# Substitutions in a minibinder against a Spirosoma DUF306 protein

The target was a DUF306 domain-containing protein from Spirosoma.

Target sequence: MKTGIIAILAMMLCFGCEQAQDSPSTITDPQQLLGDWRLINPASSFKTTLSVGIDQPSGGTVSGIYSLKFTGDAAVNTYITTALLVNSATGSIDVSAITTTKVAGSPDAMLFEQSYYTKLKAATRYELTSPNTLRLYSGSSTSDRLIFEKLN

Starting binder sequence: NDIELDENGNVSPRIRVTRRSMRRFLRRQKEKEGDDIVKELLELLKKVEDEEEDEDEYFVIESEEPISKRNLYELFRLYLKRELERKQQ

Modelled complex:
């Protein structure tokens, strides 16, 4: 039995296994952002959610700029902001000032919530690593990311 | 005490909201424009009302910038839906 035959078969098996991991460039399609998401990183006992919708000014679309509405519950309070989709090919976004309710909660919940708002406001890029996993990044930092799982 | 719009149609970046002031503001907006969202909010407000509730109990809404009327309406909707869910427990 020639060694070349075994090598070819091994390459064919590796070739098939790698197919499952090749996500083409990015699931950056803004339509896949729409819906309801639950924060999974940072992990905590506090439920934190993000709902993404289209932010439609009255009278429909005026420019080629995509505007998304971000709403949800942080640990204690409810919030709303908008995110301008600066470049959907790269996932670049610009998150506007966040409007919140200001109800008091436990110190730990309020600290978690403030940290969440800080990271959400600082987000400059999104990535859909799968149809059900959304990541928000601030600049090139990977340590300040927010990771969400899609709600059904 | 009352919710007031500035020249640009925004509210102050920090406001105190009671059910009484919310209702009064929404009724004024209904008379001016009659938007469907205002009608929805007044309906939600009626559903969360209870004869034993303190209409002067307040919560604060805060932003780094003046709050647009559209964002205020949406936040009212989210708040009232959450209050309705709490009341049903």
């Amino acid at each position: 039995m020639k060694t070349g035959i075994i090598a070819i078969l091994a390459m064919m098996l590796c070739f098939g296994c790698e197919q499952a991991q090749d996500s083409p460039s990015t699931i950056t399609d803004p339509q896949q952002l729409l819906g309801d998401w639950r924060l999974i990183n940072p992990a905590s006992s506090f439920k934190t959610t993000l709902s993404v919708g289209i932010d439609q000014p009255s009278g429909g679309t005026v420019s080629g700029i995509y505007s998304l509405k971000f709403t949800g519950d942080a640990a204690v309070n409810t919030y709303i902001t908008t995110a301008l989709l600066v470049n959907s090919a790269t996932g670049s976004i610009d998150v506007s000032a966040i409007t919140t309710t200001k109800v008091a909660g436990s110190p730990d919940a309020m600290l978690f919530e403030q940290s969440y708002y800080t990271k959400l406001k600082a987000a400059t890029r999104y990535e859909l690593t799968s149809p059900n996993t959304l990541r928000l990044y601030s600049g090139s930092s990977t340590s300040d990311r927010l990771i969400f799982e899609k709600l059904n | 005490n009352d919710i007031e719009l500035d020249e640009n149609g925004n509210v102050s970046p920090r406001i105190r909201v009671t059910r009484r002031s919310m209702r009064r503001f929404l009724r004024r907006q209904k008379e001016k424009e009659g938007d469907d969202i205002v009608k929805e909010l007044l309906e939600l407000l009626k559903k969360v009302e209870d004869e034993e509730e303190d209409e002067d109990e307040y919560f604060v809404i805060e932003s780094e910038e003046p709050i647009s009327k559209r964002n205020l309406y949406e936040l009212f909707r989210l708040y009232l839906k959450r209050e309705l869910e709490r009341k049903q427990q």

All structures and binding outcomes below were computed from predicted complexes rather than measured.

## 1. Binder positions 59, 62, 71 and 75

The starting design, serving as the template (the best design so far), received p.Phe59Tyr + p.Glu62Ala + p.Asn71Gln + p.Leu75Tyr. In strand 2, Phe59 had contacted target Thr101, and Glu62 target Thr100 and Lys102. In helix 3, Asn71 had touched target Ile80, and Leu75 target Thr78, Tyr79 and Ile80.

Predicted binding was sharply reduced. No reliable binding arrangement emerged, so the loss could not be traced to one substitution.

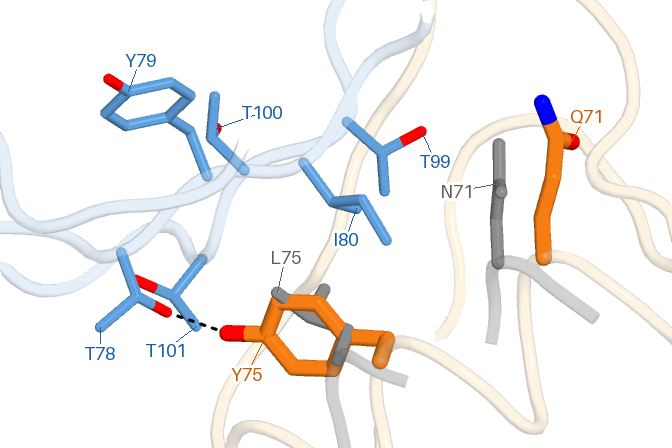
Binder p.Leu75Tyr + p.Asn71Gln near target Thr78–Ile80 and Thr99–Thr101, with old side chains gray, new ones orange and target residues blue. Each close-up shows one of several predicted models, with close polar atoms joined by dashes; the text follows the consensus of the predictions, so the two can differ.

## 2. Binder positions 61 and 64

The variant p.Ile61Leu + p.Glu64Met altered two marginal contacts. Strand residue Ile61 had grazed target Thr99–Thr101, and loop residue Glu64 target Ala97 and Ile98.

The pair was predicted to destabilize the complex severely, leaving the binder's placement uncertain. Such light contacts did not explain so large an effect.

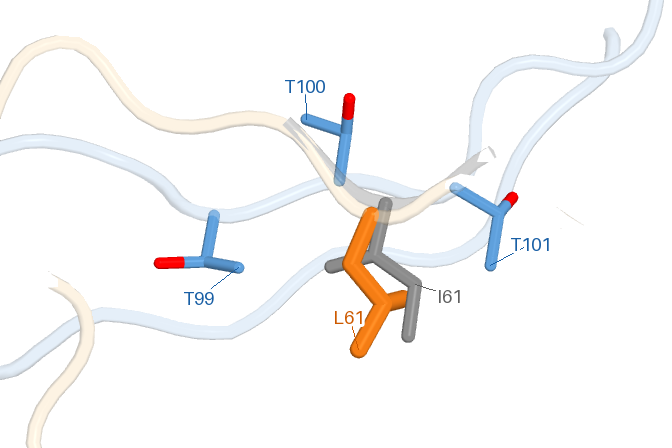
Binder p.Ile61Leu beside target Thr99–Thr101.

## 3. Binder positions 18 and 71

In p.Thr18Ser + p.Asn71Asp, loop residue Thr18 had lacked a consistent target contact, while Asn71 had rested against target Ile80.

Predicted binding was improved, and this variant became the template. Asp71 kept the Ile80 contact and formed a salt bridge with target Lys69, which binder Glu74 ceased to contact. Ser18 made no lasting contact. A better-placed partner for the lysine's positive charge was the likely benefit, although neither substitution was tested alone.

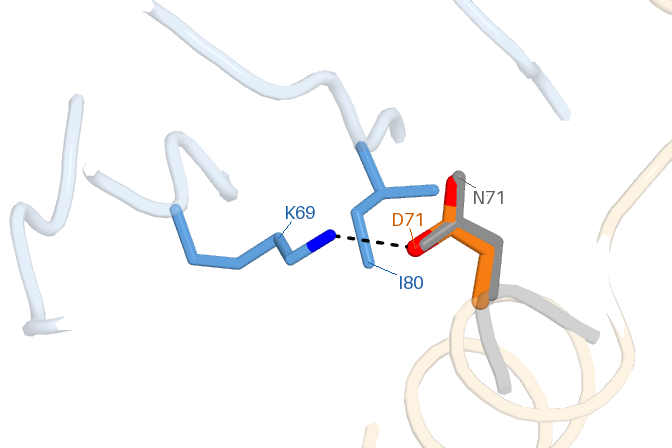
Binder p.Asn71Asp with target Lys69 and Ile80.

## 4. Binder positions 62, 71, 75 and 78

Next came p.Glu62Asp + p.Asp71Phe + p.Leu75Gln + p.Leu78Gln. Glu62 had shared a backbone hydrogen bond with target Thr100, and Asp71 had paired with target Lys69. Leu75 had covered target Thr78, Ile80 and Thr99, and Leu78 target Thr71 and Thr78.

The combination was predicted to be strongly deleterious and gave no dependable pose. Removing the acid at 71 while making both leucines polar probably cost charge pairing and hydrophobic packing together.

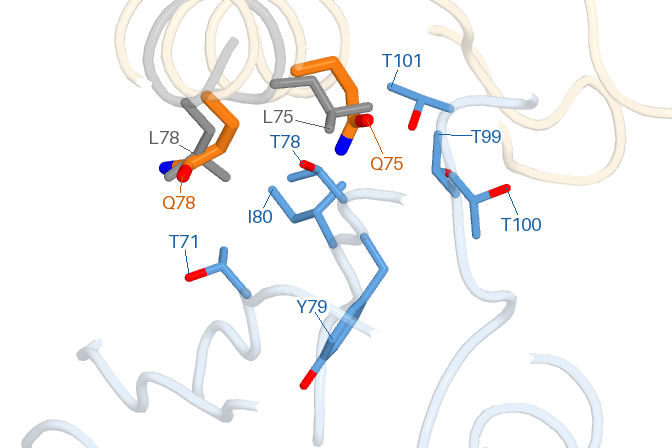
Binder p.Leu75Gln + p.Leu78Gln, overlaid on the template's pose, near target Thr71, Thr78–Ile80 and Thr99–Thr101.

## 5. Binder positions 59 and 61

Both substitutions in p.Phe59Lys + p.Ile61Met lay in strand 2, where Phe59 had leaned on target Thr101 and Ile61 had brushed target Thr99–Thr101.

Predicted binding fell steeply. Lys59 held no consistent contact, and Met61 only skimmed target Thr100 and Thr101. Binder Arg82 exchanged its hydrogen bond to target Thr78 for packing. Loss of the aromatic ring against Thr101 plausibly contributed.

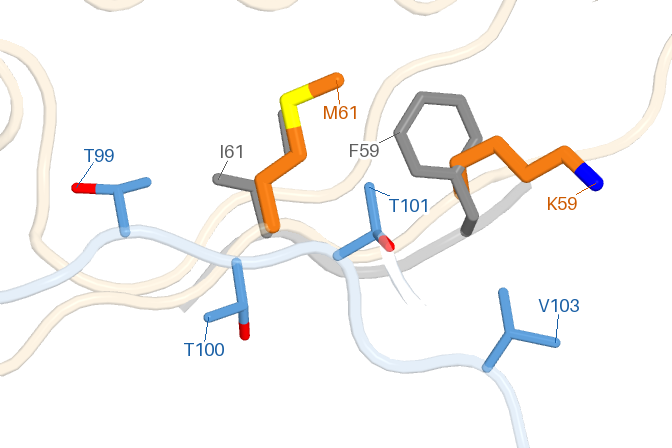
Binder p.Ile61Met + p.Phe59Lys near target Thr99–Thr101 and Val103.

## 6. Binder positions 36, 55, 70 and 75

This variant carried p.Asp36Glu + p.Glu55Leu + p.Arg70Asn + p.Leu75Ile. Binder Asp36 and Glu55 had made no persistent target contacts. Arg70 had formed a salt bridge with target Asp55 and touched Gln56, while Leu75 had contacted target Thr78, Ile80 and Thr99.

The set was predicted to be neutral, and the template was retained. Of the new residues, only Ile75 engaged the target, at Ile80 and Thr99–Thr101. The Arg70 salt bridge thus appeared dispensable, unless another substitution offset its loss.

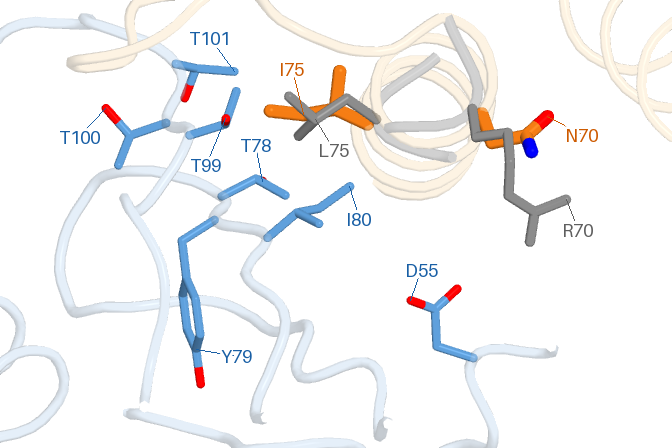
Binder p.Leu75Ile + p.Arg70Asn with target Asp55, Thr78–Ile80 and Thr99–Thr101.

## 7. Binder positions 60 and 75

Before p.Val60Asn + p.Leu75Tyr, strand residue Val60 had packed against target Lys102 and shared a backbone hydrogen bond with it. Leu75 had sat against target Thr78, Ile80 and Thr99.

The variant was predicted to destabilize the complex greatly, and its docking was unresolved. Tyrosine may have been too bulky at 75, and asparagine, which favors strands less than valine, may have weakened the backbone pairing.

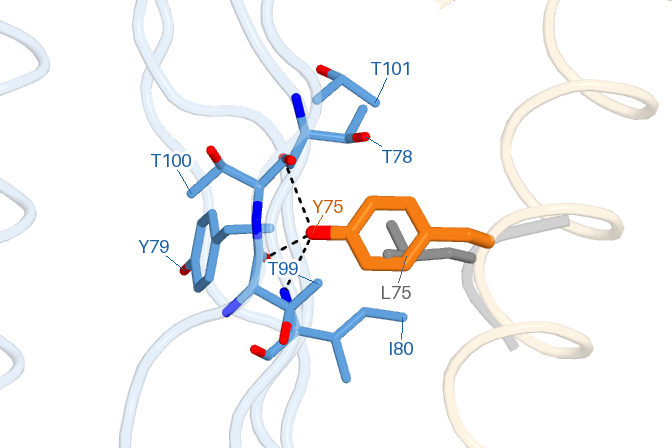
Binder p.Leu75Tyr with target Thr78–Ile80 and Thr99–Thr101.

## 8. Binder positions 67 and 78

The substitutions p.Ile67Lys + p.Leu78His replaced a loop isoleucine touching target Thr99 and a helical leucine touching target Thr71 and Thr78.

Predicted binding was greatly reduced, with no trustworthy placement. Threonine offers a methyl group for nonpolar packing, which the charged or polar replacements may have matched poorly.

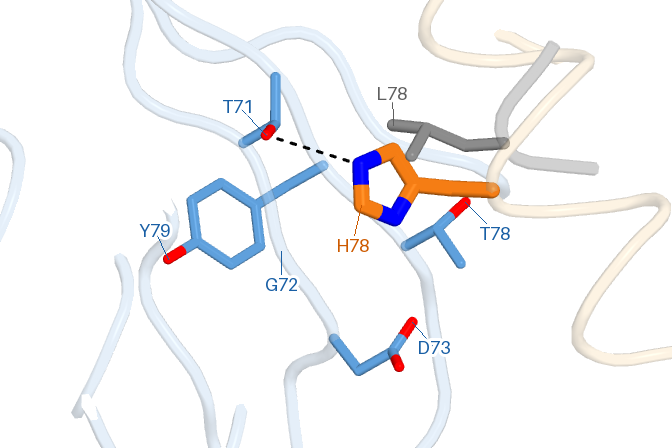
Binder p.Leu78His near target Thr71–Asp73, Thr78 and Tyr79.

## 9. Binder positions 62, 70, 74 and 75

In p.Glu62Leu + p.Arg70Pro + p.Glu74Leu + p.Leu75Ala, Glu62 had contacted target Thr100 and Lys102, and Arg70 target Asp55 and Gln56. Glu74 and Leu75 had both met target Ile80, with Leu75 also reaching Thr78 and Thr99.

These changes were predicted to be highly deleterious, and no convincing complex formed. Proline could have distorted helix 3, while alanine would fill little of the space left by Leu75.

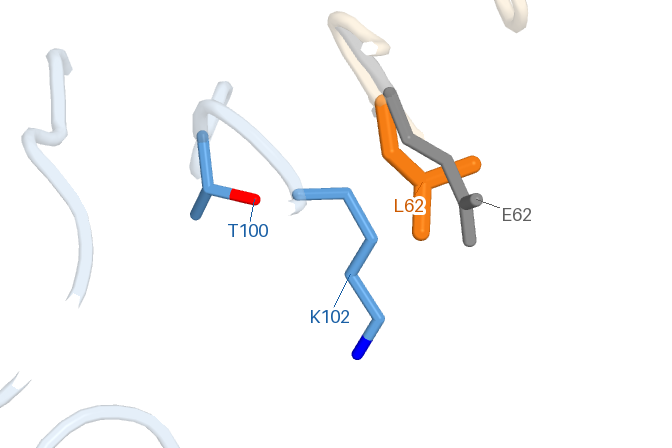
Binder p.Glu62Leu with target Thr100 and Lys102.

## 10. Binder positions 62, 74, 75 and 78

The variant p.Glu62Asn + p.Glu74Arg + p.Leu75Gln + p.Leu78Arg changed the residue facing target Thr100 and Lys102, and three helical residues that had together covered target Thr71, Thr78, Ile80 and Thr99.

A large reduction in binding was predicted, without a settled pose. Both leucines were again lost, and the added positive charge may have been unfavorable near target Lys69.

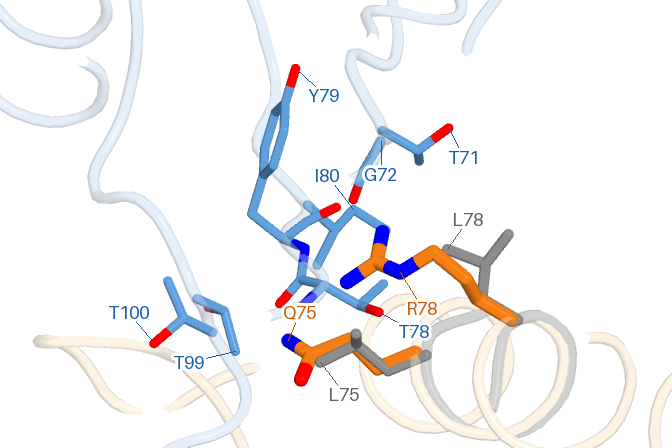
Binder p.Leu78Arg + p.Leu75Gln, overlaid on the template's pose, near target Thr71, Gly72, Thr78–Ile80, Thr99 and Thr100.

## 11. Binder positions 60, 74, 76 and 85

For p.Val60Lys + p.Glu74Ile + p.Phe76Leu + p.Glu85Arg, the prior contacts were Val60 with target Lys102 and Glu74 with target Ile80. Phe76 and Glu85, in helix 3, had no stable target partner.

The variant was predicted to stabilize the complex and became the template. Lys60 preserved the backbone bond and packing, Ile74 met target Ile80, and Leu76 remained unengaged. Arg85 gained a salt bridge with target Asp73. Binder Leu75 moved from target Thr99 to Thr101, which binder Tyr79 also reached. Arg82 traded its hydrogen bond to target Thr78 for one to the Ala74 backbone. The new charge pair and a nonpolar neighbor for Ile80 were plausible contributors, though neither was isolated.

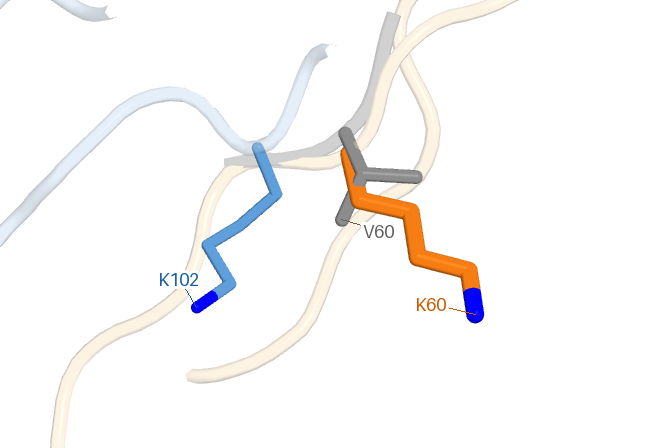
Binder p.Val60Lys beside target Lys102.

## 12. Binder positions 71 and 82

In p.Asp71Glu + p.Arg82Pro, Asp71 had paired with target Lys69 and touched Ile80. Arg82 had formed a salt bridge with target Asp73, packed against Val76 and Thr78, and hydrogen-bonded to the target backbone from Ala74 to Asn77.

Predicted binding dropped drastically, and the binder could not be placed reliably. Proline cannot supply arginine's charge or hydrogen bonds and disrupts helices, making it the likelier cause.

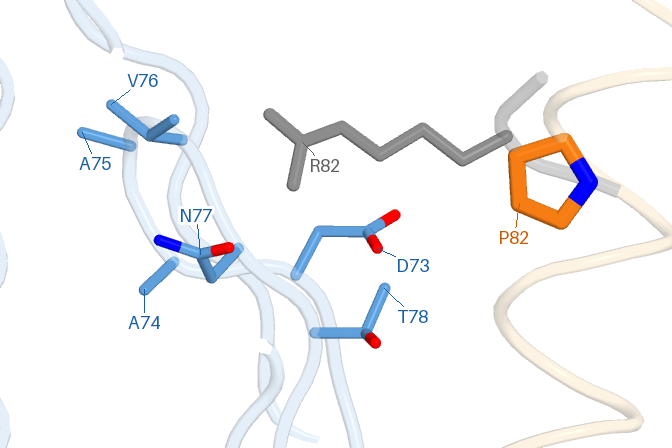
Binder p.Arg82Pro with target residues Asp73 through Thr78.

## 13. Binder positions 62 and 78

The pair p.Glu62Ser + p.Leu78Phe replaced residues that had contacted target Thr100 and Lys102, and target Thr71 and Thr78, respectively.

It was predicted to be strongly deleterious. Ser62 retained the glutamate's contacts, and Phe78 added target Ser51 and Gly72, but binder Leu75 and Tyr79 both lost target Thr101. The larger ring may have shifted helix 3, gaining local contacts at its neighbors' expense.

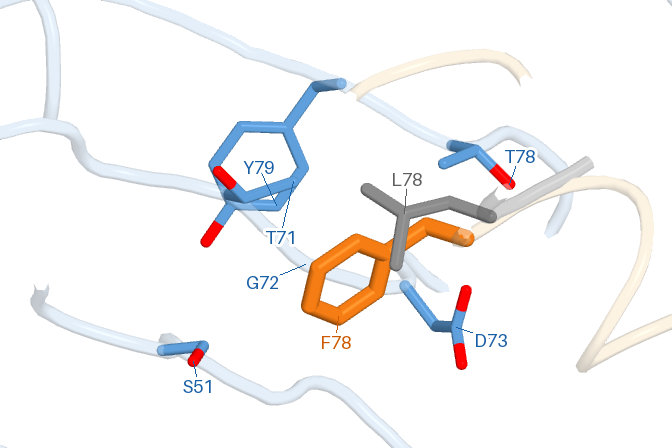
Binder p.Leu78Phe with target Ser51, Thr71–Asp73, Thr78 and Tyr79.

## 14. Binder positions 61 and 74

With p.Ile61Val + p.Ile74Ser, two isoleucines were shortened. Ile61 had lightly touched target Thr99–Thr101, and Ile74 had packed against target Ile80.

Predicted binding was reduced. Val61 kept the same faint contacts, whereas Ser74 scarcely reached Ile80. Weaker packing there was a likely cause, although an effect of Val61 could not be excluded.

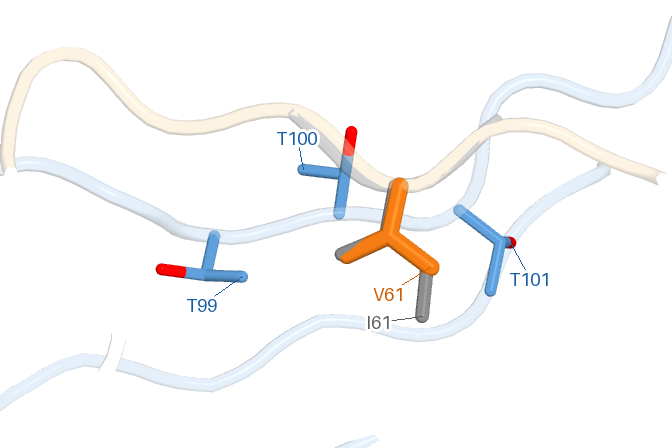
Binder p.Ile61Val beside target Thr99–Thr101.

## 15. Binder positions 59, 75, 79 and 82

This variant combined p.Phe59Glu + p.Leu75Phe + p.Tyr79Phe + p.Arg82Leu. Binder Phe59, Leu75 and Tyr79 had converged on target Thr101, while Arg82 had engaged the target segment from Asp73 to Thr78.

Severe destabilization was predicted, and no credible pose remained. The substitutions probably disturbed both the packing around Thr101 and the arginine's polar network.

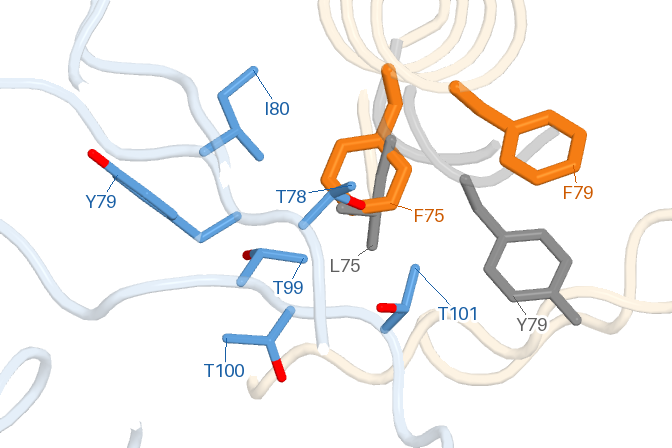
Binder p.Leu75Phe + p.Tyr79Phe near target Thr78–Ile80 and Thr99–Thr101.

## 16. Binder positions 15 and 75

In p.Ile15Val + p.Leu75Ile, strand 1 residue Ile15 had no regular target contact, and Leu75 had covered target Thr78–Ile80 and Thr101.

Predicted binding was essentially unchanged, so the template stood. Val15 stayed unengaged, while Ile75 kept the leucine's partners and added target Thr99 and Thr100. As in variant 6, an aliphatic side chain of equal size appeared to fit.

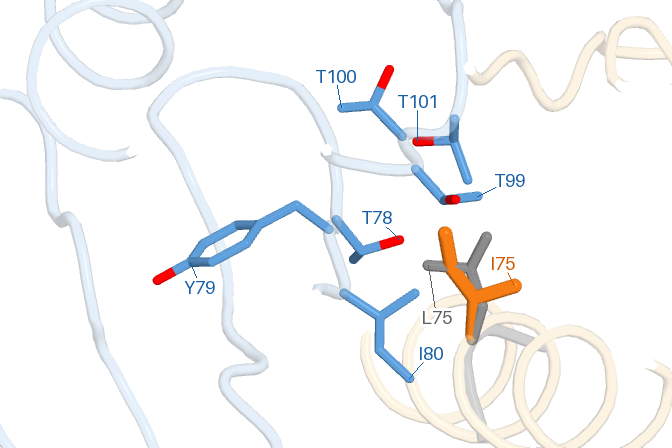
Binder p.Leu75Ile with target Thr78–Ile80 and Thr99–Thr101.

## 17. Binder positions 64, 71, 74 and 75

The template received p.Glu64Asp + p.Asp71Glu + p.Ile74Leu + p.Leu75Tyr. Glu64 had touched target Ala97, and the other three had surrounded target Ile80, with Asp71 also pairing with Lys69.

Predicted binding was far weaker, and the binder's position was uncertain. Although three substitutions were conservative, none could be cleared. Tyr75 had accompanied large losses in variants 1 and 7 as well, consistent with crowding.

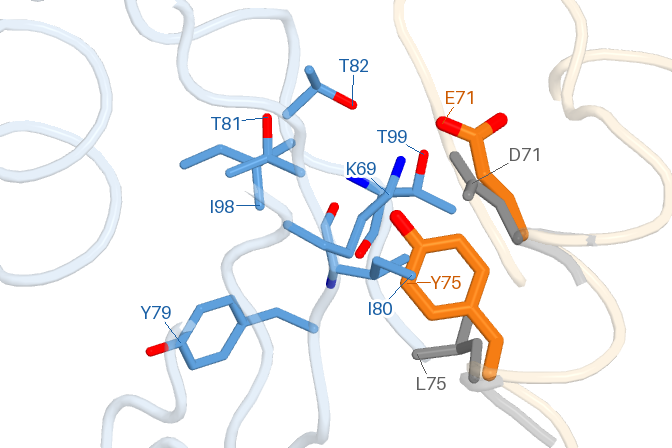
Binder p.Leu75Tyr + p.Asp71Glu, overlaid on the template's pose, near target Lys69, Tyr79–Thr82, Ile98 and Thr99.

## Final design and target preferences

Variant 11 was the best overall, carrying p.Thr18Ser + p.Val60Lys + p.Asn71Asp + p.Glu74Ile + p.Phe76Leu + p.Glu85Arg. Its interface was modelled confidently, and predicted binding was greatly improved over the starting design.

Final binder sequence: NDIELDENGNVSPRIRVSRRSMRRFLRRQKEKEGDDIVKELLELLKKVEDEEEDEDEYFKIESEEPISKRDLYILLRLYLKRELRRKQQ

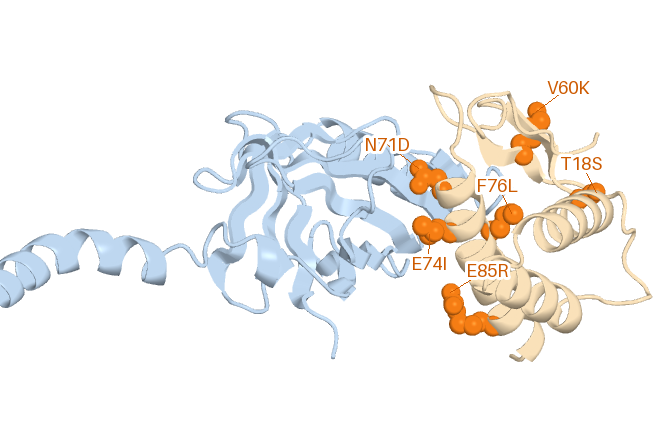
The final complex, with the target pale blue, the binder pale orange and side chains differing from the start as orange spheres.

The predictions favored a binder strand whose backbone at 60 and 62 paired with target Lys102 and Thr100. Either valine or lysine served at 60. Alongside, binder Phe59 packed against target Thr101 and Val103, and Ser63 and Ile67 met target Thr99.

On helix 3, they favored medium-sized aliphatic side chains against target Thr71, Thr78 and Ile80: isoleucine at 74, leucine or isoleucine at 75, and leucine at 78, with binder Tyr79 reaching target Thr101. Complementary charges flanked this patch, with Asp71 facing target Lys69, and Arg82 and Arg85 facing target Asp73. Arg82 also bonded to the adjoining target loop backbone, whereas Arg70 appeared less important.

The predictions disfavored aromatic or polar residues at 75 and 78, alanine at 75, proline in helix 3, and replacement of Phe59, Ile61, Glu62, Asp71 or Arg82. Because every variant combined substitutions, these preferences remained inferences.